# Designing an antibody Fv against an RNA-binding S4 domain-containing protein

Target, the RNA-binding S4 domain-containing protein from Eubacteriales: MKQQISIDTPFIRLCDLLKYSGAAETGGQAKLVIQSGEVLVNGEVCTMRGKKLYHGDVAAYGGAEYEVCAPSSGSPAPEDPDTAAQPNTPHAGT

Starting Fv, with heavy (H:) and light (L:) chains each numbered sequentially: VH: QVQLVESGPGLVQPSQSLSITCTVSGFSLTRNAVHWVRQSPGKGLEWLGVIFVNGKTQYNAAFISRLSITKDNSKSQVFFKMNSLQPNDTAVYYCDRFNGLKYALDYWGQGTLVTVSA VL: DVLMTQSPLSLPVSLGDQASISCRSSQTLIDRFGNNLLEWYLQKPGQSPKLLIYKASNRDYGVPDRFSGSGSGTDFTLKISRVEAEDLGVYYCFQSYHNPATFGGGTKLEIK

Here is the predicted structure of the unmutated complex.
């Protein structure tokens, strides 16, 4: 079962998505569950807490799926090795 | 070892409320969702609802007007409440662990029989 | 609601026979990543259901390899290559991809 998570940026890091969605209460908890292999990104286990998730990407943890909904823009061109800004404070889309 | 144990009242009078406590061990309610399922001779297995790790719930629309699922992570307990029971609510009630990697209910409680007197 | 239709409702077998159980869903169970989100459970008499197969074709830990799941989309099959006495009981298919999650009506595997 899927929840849509609206963000104001082109992407959100996996650890921040878990915190923002309430799936993890703290960054430490997010790190633990990601590194233990309990989190899926697009149907595959992901152990990288800094994994960037873009519009349409899906993280699954704790029995729920979280789909990232970012502002509409053209195809992302993520050739940059590290363009992640510090976590923004995305407002939850209700 | 993973275990779920349902504790309920056994017998309920018509129109009364049902409260069942699911006590879990061997895993954390911060890591797994818990689903509720019942089994009756007339309707077989019916899914009732789920509580997710973040405390959000989803309910079967057929039960949503009278069903409430809550939890206490620190006590490892999930609380099931259903109002306005009738005799056709007589069933065995289960709490089940959802495994997100399998996308499946990989552990079931032993179930608790709830009988609603006619 | 997603209807889960199992057939047959009763399947009498002799020990050592192959058994085949069908489950059809009224909506596709394939997610956007190609996973078929269909489960099979066995309920032995007096017990809770136990997971056998997840994601249509993956055996759960400890499930013998004589059990195999197959199918895609809306049509799924559970096969038992050589039925043993411990395999008797009621088999259920289940989906939790769509709300409400729904079970099939069950297939009773029994000795003829």
């Amino acid at each position: 079962m899927k929840q849509q998570i609206s963000i104001d940026t082109p992407f959100i890091r996996l650890c921040d998505l878990l915190k923002y969605s309430g799936a993890a209460e703290t960054g430490g908890q997010a790190k633990l569950v990601i590194q233990s292999g309990e989190v899926l990104v697009n149907g595959e286990v992901c152990t990288m807490r800094g994994k960037k998730l873009y519009h349409g990407d899906v993280a699954a943890y704790g029995g729920a799926e979280y789909e990232v909904c970012a502002p509409s823009s053209g195809s992302p061109a993520p050739e940059d090795p590290d363009t992640a800004a510090q976590p923004n404070t995305p407002h939850a889309g209700t | 070892q993973v275990q779920l144990v349902e504790s309920g009242p056994g017998l309920v009078q018509p129109s009364q409320s049902l409260s069942i406590t699911c006590t879990v061990s061997g895993f954390s309610l911060t890591r797994n969702a818990v689903h509720w399922v019942r089994q009756s001779p007339g309707k077989g297995l019916e899914w009732l609802g789920v509580i997710f790790v973040n405390g959000k719930t989803q309910y079967n629309a057929a039960f949503i007007s009278r069903l409430s699922i809550t939890k206490d992570n620190s006590k490892s307990q999930v609380f099931f409440k259903m109002n306005s029971l009738q005799p056709n609510d007589t069933a065995v009630y289960y709490c089940d662990r959802f495994n997100g990697l399998k996308y499946a209910l990989d552990y079931w409680g032993q179930g608790t029989l709830v009988t609603v007197s006619a | 609601d997603v209807l889960m239709t199992q057939s047959p409702l009763s399947l009498p077998v002799s020990l050592g026979d192959q058994a085949s159980i069908s489950c059809r869903s009224s909506q596709t169970l394939i997610d956007r990543f190609g996973n078929n989100l269909l489960e099979w459970y066995l309920q032995k008499p007096g017990q809770s259901p136990k997971l056998l197969i997840y994601k249509a074709s993956n055996r759960d830990y400890g499930v013998p390899d004589r059990f195999s799941g197959s199918g895609s989309g809306t049509d799924f099959t559970l096969k038992i290559s050589r039925v043993e006495a411990e395999d008797l009981g009621v088999y259920y298919c289940f989906q939790s991809y769509h709300n409400p999650a729904t079970f099939g009506g069950g297939t009773k595997l029994e000795i003829k």

All structures and binding effects here are computed, and only experiments could confirm them.

## Round 1: L:L37K

L:L37K, in CDR-L1, is predicted to improve binding greatly and gives the new working design. The leucine has no stable contact with the target, whereas lysine forms a salt bridge with target E65. H:Y103 now also packs against that glutamate, and L:R32 against target G56. The gain probably comes from giving an acidic side chain a positive partner.

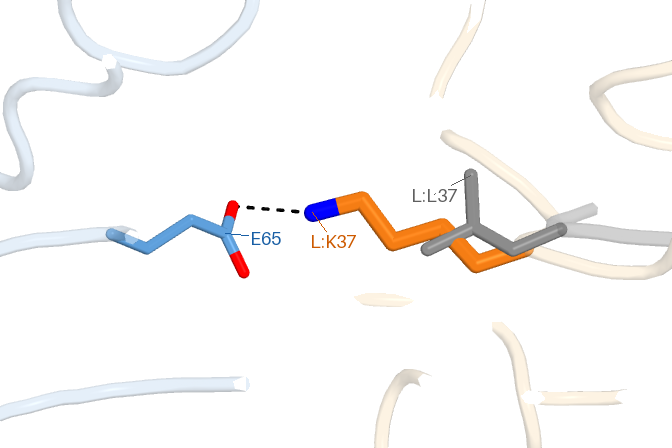
L:L37K beside target E65, with the old side chain gray, the new one orange and the target blue. Only one of the repeated predictions is pictured each time, with dashes for its possible hydrogen bonds; a bond that most other predictions lack is treated as absent in the text.

## Round 2: H:T30P

Predicted binding is essentially unchanged by H:T30P in CDR-H1, so threonine stays. Its backbone hydrogen bond to target Y61 gives way to a glancing contact from proline, suggesting that this bond contributes little.

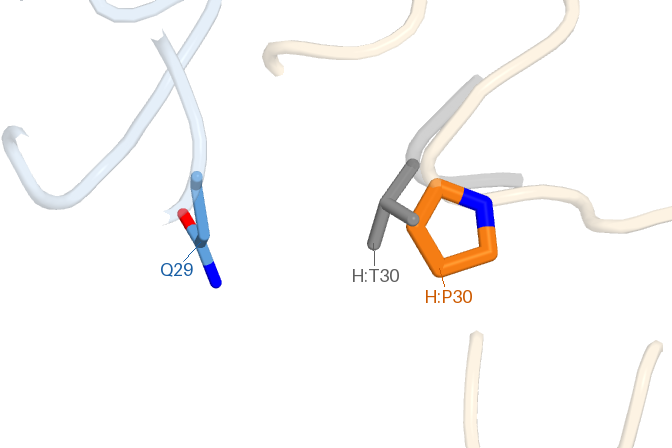
H:T30P with target Q29.

## Round 3: H:F98M

H:F98M, in CDR-H3, is computed to be favorable and joins the working design. Both residues pack against target G63, and L:R32 loses its packing on target G56, so the contacts do not explain the gain. Flexible methionine may simply fit more easily than a rigid ring.

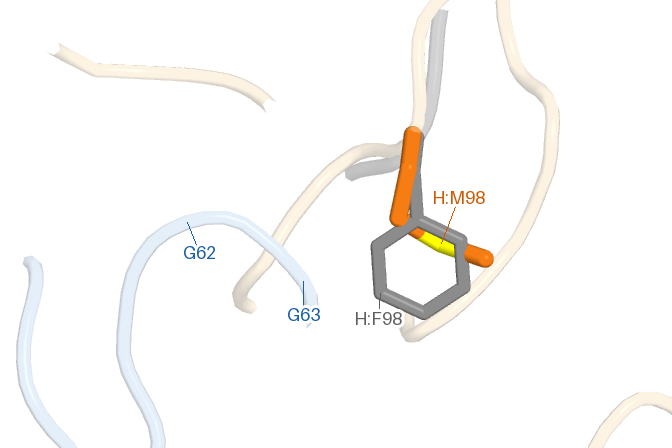
H:F98M with target G62 and G63.

## Round 4: H:N32R, H:G100L and L:N99L

Together, H:N32R, H:G100L and L:N99L are predicted to impair binding severely and are discarded. In the working design, H:N32 grazes target G62, H:G100 lies lightly against target L40, G62 and G63, and L:N99 packs on target M1. The variant has no reliable pose. Crowding is plausible, but no single change can be blamed.

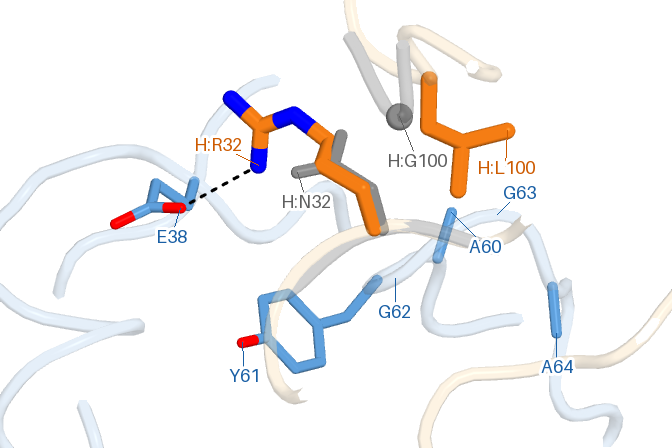
H:G100L and H:N32R near target E38 and Y61–G63.

## Round 5: H:R31Y

H:R31Y, in CDR-H1, scores below the working design in predicted binding and is not kept. Arginine forms a salt bridge with target E38, while tyrosine packs against target V33 instead. The new nonpolar contact apparently cannot repay the lost charge pair.

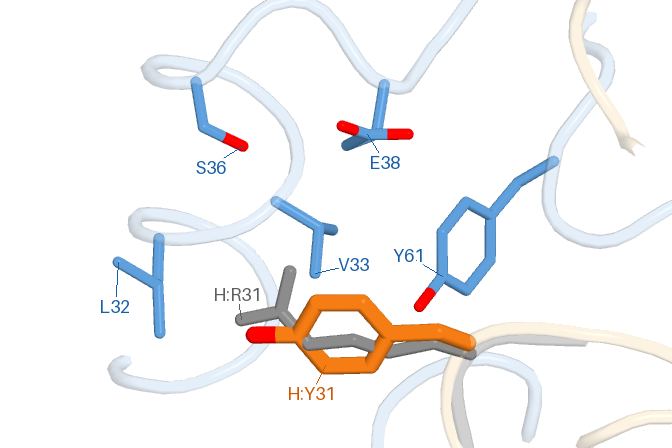
H:R31Y with target V33, E38 and Y61.

## Round 6: H:F52L, H:G100D and H:Y103W

Predicted binding is improved by combining H:F52L, H:G100D and H:Y103W, and all three carry forward. In CDR-H2, H:L52 keeps the phenylalanine's packing on target G63 and A64 and adds M1. In CDR-H3, H:D100 replaces a barely engaged glycine, packing on target Y61 and G62 and hydrogen-bonding to the backbone of G62 and G63. H:W103 extends the tyrosine's contact with target E65 to G63 and A64.

Neighboring contacts rearrange. The backbone hydrogen bond with target G62 passes from H:A33 to H:V53, H:N54 bonds to target Y66, and L:Y97 gains a backbone hydrogen bond to target K2. Packing is lost between H:W47 and target M1, and between H:V53 and target Y61. Aspartate is well suited to the accessible backbone of a glycine loop, but the credit belongs to the set.

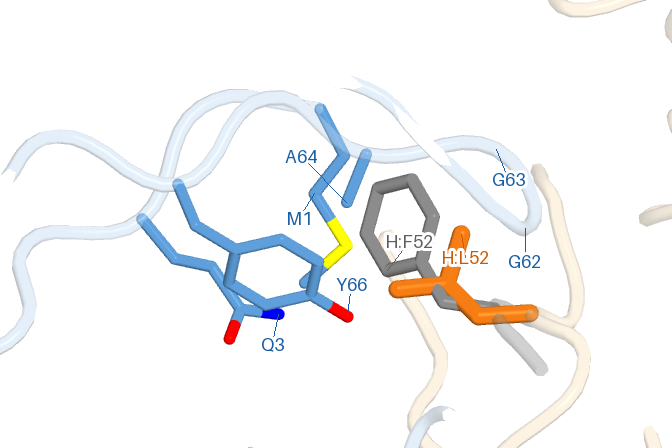
H:F52L with target M1, G63 and A64.

## Round 7: H:W103F

H:W103F leaves predicted binding about level, and tryptophan is retained. Phenylalanine still packs on target E65 but gives up G63 and A64. The larger ring's extra reach therefore seems dispensable.

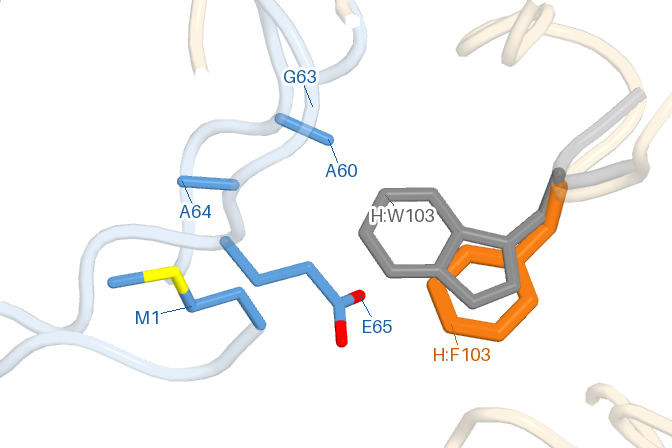
H:W103F with target G63, A64 and E65.

## Round 8: H:A33F

H:A33F, in CDR-H1, is computed to be strongly unfavorable and is dropped. Alanine just brushes target G62 and G63, and with phenylalanine no dependable pose emerges. A light contact need not mean spare room: the ring probably cannot fit against this loop.

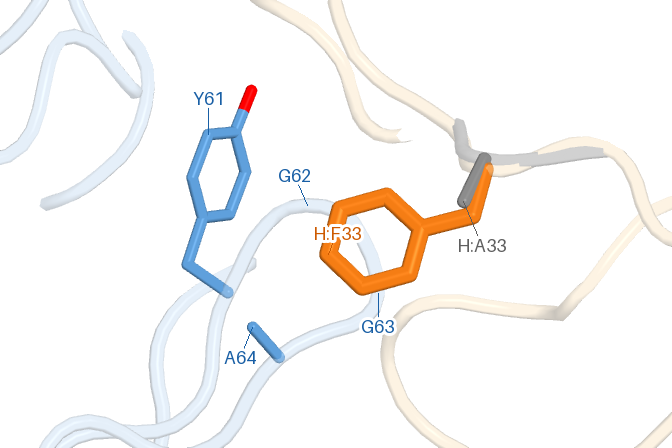
H:A33F laid onto the earlier design's pose, near target G62 and G63.

## Round 9: L:F33E

Predicted binding is sharply reduced by L:F33E in CDR-L1, so phenylalanine remains. Its ring packs on target N42 and V58, whereas the glutamate variant cannot be placed with confidence. A charged carboxylate is likely a poor substitute for a nonpolar face against valine.

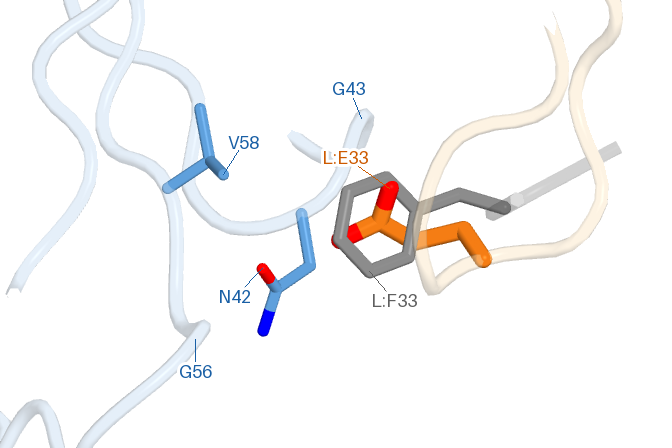
L:F33E with target N42 and V58.

## Round 10: H:V53I

H:V53I, in CDR-H2, is predicted to impair binding and is set aside. Isoleucine preserves the backbone hydrogen bond and packing with target G62 but trades target A23 for Y61. The bonds from H:N54 to target Y66 and from L:Y97 to target K2 disappear, suggesting that even one extra carbon disturbs the fit.

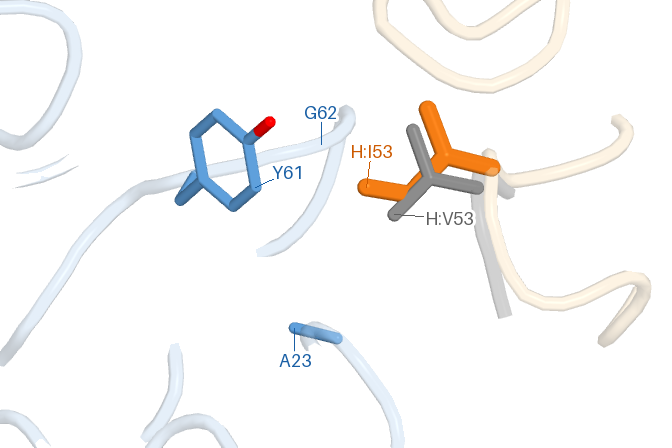
H:V53I with target A23, Y61 and G62.

## Round 11: H:D100E

With H:D100E, predicted binding falls far below that of the working design, which keeps aspartate. The shorter acid hydrogen-bonds to the backbone of target G62 and G63, while glutamate yields no trustworthy pose. Since the charge is the same, side-chain length is the likely problem.

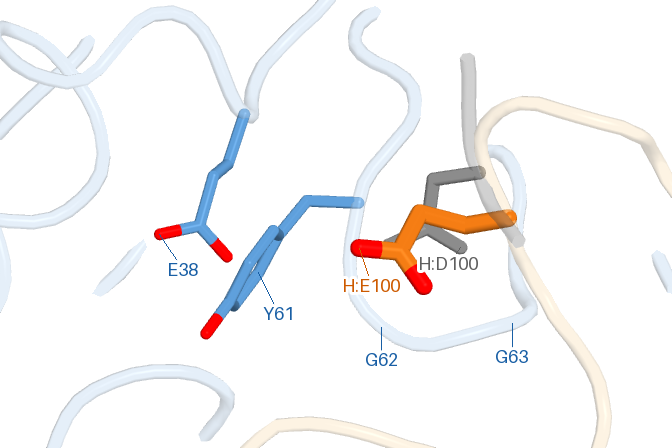
H:D100E with target Y61, G62 and G63.

## Round 12: H:R31L, H:V53L and L:H98D

The combination of H:R31L, H:V53L and L:H98D is computed to be highly unfavorable and is rejected. It removes the salt bridge to target E38, enlarges the valine that sits against target A23 and G62, and replaces a CDR-L3 histidine that skims target K2. The resulting pose is uncertain. Both heavy-chain positions have already proved sensitive, though their shares cannot be separated here.

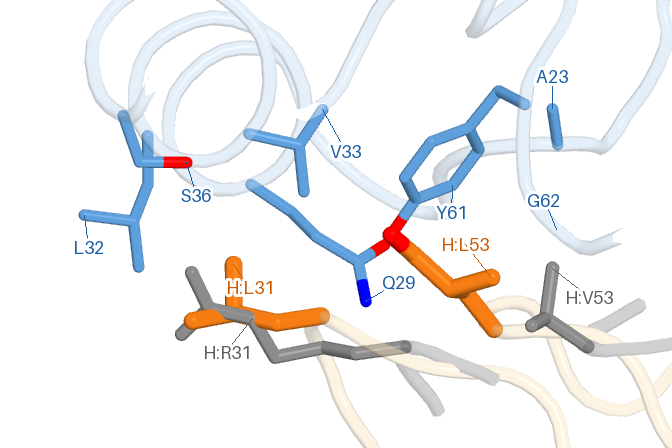
H:R31L and H:V53L near target A23, V33, Y61 and G62.

## Round 13: H:V53P

H:V53P is predicted to impair binding heavily, and valine stays. The packing on target A23 and backbone hydrogen bond with target G62 give way to an unresolved pose. Proline lacks a backbone NH and constrains the loop, either of which could spoil a fit that seems to depend on precise shape.

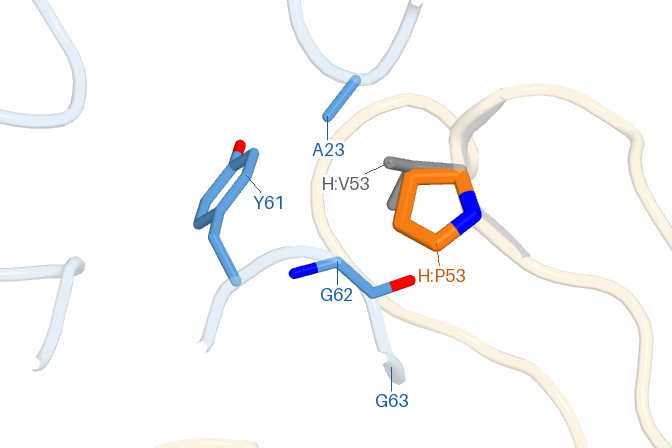
H:V53P laid onto the earlier design's pose, near target A23 and G62.

## Round 14: H:N54Y, L:F33Y and L:Y97A

Predicted binding is greatly reduced when H:N54Y, L:F33Y and L:Y97A are made together, and none is adopted. In the working design, H:N54 packs on target G22 and hydrogen-bonds to target Y66 and the S21 backbone. L:F33 rests on target N42 and V58, and L:Y97 on target K2. With all these sites altered, no convincing pose remains and the cause cannot be narrowed down.

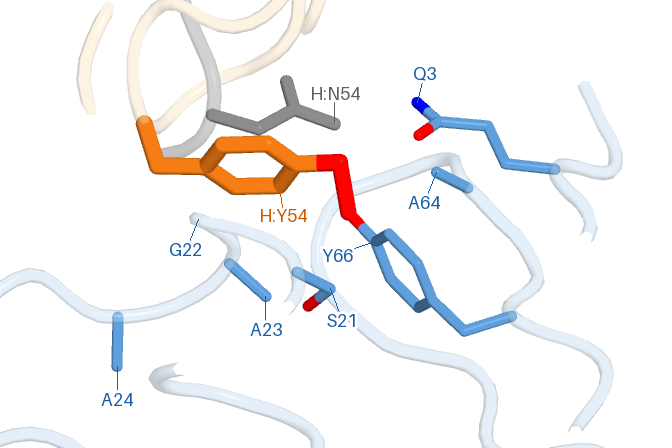
H:N54Y with target S21, G22 and Y66.

## Round 15: H:T57Y, L:F33R and L:Y97H

The variant carrying H:T57Y, L:F33R and L:Y97H scores far below the working design in predicted binding and is abandoned. L:R33 hydrogen-bonds to target N42 and forms a salt bridge with target D57, but lacks the phenylalanine's contact with V58. L:H97 loses hold of target K2, and H:Y57 grazes target P87 where threonine grazed M1.

The pose shifts. H:H35 and H:Q58 make new contacts with target M1, and H:V53 moves from target A23 to Y61, while H:N54 leaves target S21 and G22. A new salt bridge does not guarantee a gain when established contacts are lost.

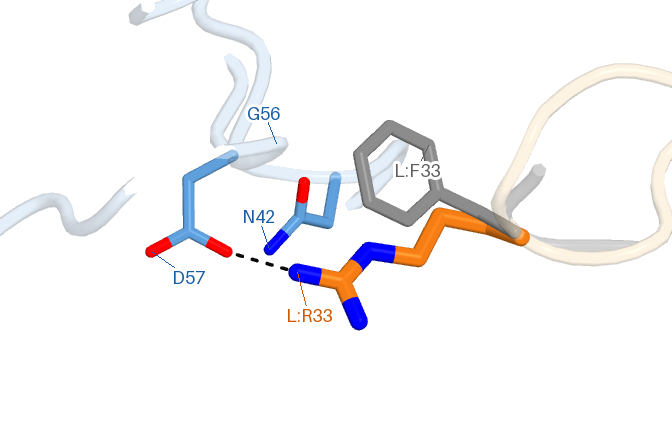
L:F33R with target N42 and D57, the old binder laid onto the new pose.

## Round 16: H:R31K, H:N54L and L:Y97R

H:R31K, H:N54L and L:Y97R are jointly computed to be very unfavorable and are left behind, with no reliable pose. Lysine keeps the charge that pairs with target E38, but leucine cannot make asparagine's side-chain hydrogen bonds to target S21 and Y66. Arginine also puts a positive charge where tyrosine packs on target K2. Any of the three changes may contribute.

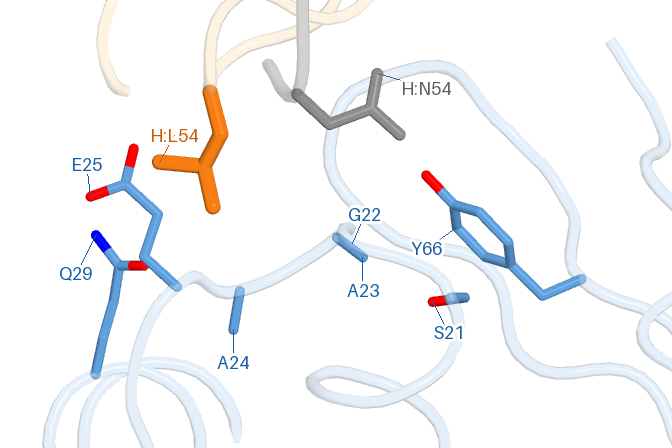
H:N54L with target S21, G22 and Y66.

## Round 17: H:L52I

H:L52I is computed to be roughly neutral, so leucine is kept. Isoleucine still packs on target M1 and G63 but loses A64, and H:N54 loses its bond to target Y66. This position appears to tolerate either branched shape.

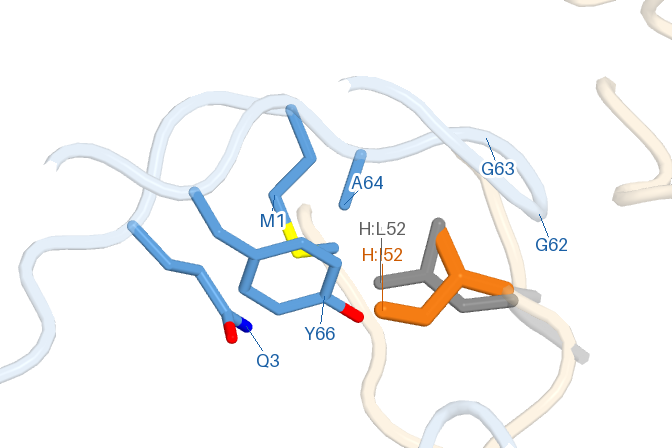
H:L52I with target M1, G63, A64 and Y66.

## Round 18: H:R31T

H:R31T is predicted to impair binding substantially and is not carried forward. Threonine makes only faint contact with target E38, Y61 and G62, and the salt bridge is gone. It offers neither arginine's charge nor tyrosine's packing on target V33, which may explain why it fares worse than both.

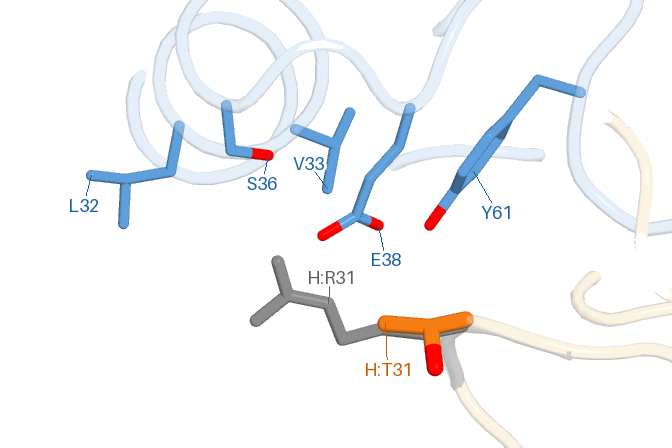
H:R31T with target V33, E38 and Y61.

## The resulting design

The best design is the one from round 6, carrying L:L37K, H:F98M, H:F52L, H:G100D and H:Y103W. Its predicted binding is far better than that of the starting Fv, and its interface is modelled with confidence.

Final sequences: VH: QVQLVESGPGLVQPSQSLSITCTVSGFSLTRNAVHWVRQSPGKGLEWLGVILVNGKTQYNAAFISRLSITKDNSKSQVFFKMNSLQPNDTAVYYCDRMNDLKWALDYWGQGTLVTVSA VL: DVLMTQSPLSLPVSLGDQASISCRSSQTLIDRFGNNKLEWYLQKPGQSPKLLIYKASNRDYGVPDRFSGSGSGTDFTLKISRVEAEDLGVYYCFQSYHNPATFGGGTKLEIK

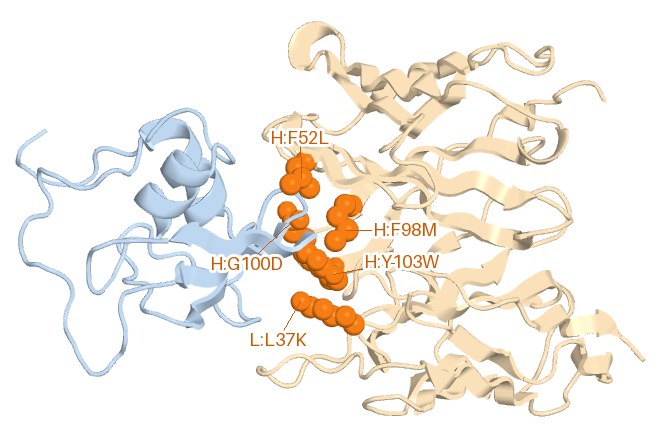
The whole final complex, target pale blue and binder pale orange, with side chains that differ from the start as orange spheres.

## What this target wants from a binder

The predictions favor positive partners for the target's glutamates: lysine at L:37 for E65 and arginine at H:31 for E38. L:R32 also pairs with target E67, though it is never varied.

Around target Y61–A64, the models prefer a close fit: alanine at H:33, valine at H:53, aspartate at H:100 and methionine over phenylalanine at H:98. There is more freedom at H:52, where leucine or isoleucine serves, and at H:103, where tryptophan or phenylalanine does.

Toward the edges, they favor phenylalanine at L:33 against target N42 and V58. H:N54, bonded to target S21 and Y66, and L:Y97, against target K2, also look worth keeping, although they are only changed in combinations.

The predictions argue against added bulk at H:33, H:53 or H:100, proline at H:53, charge at L:33, and an uncharged residue at H:31.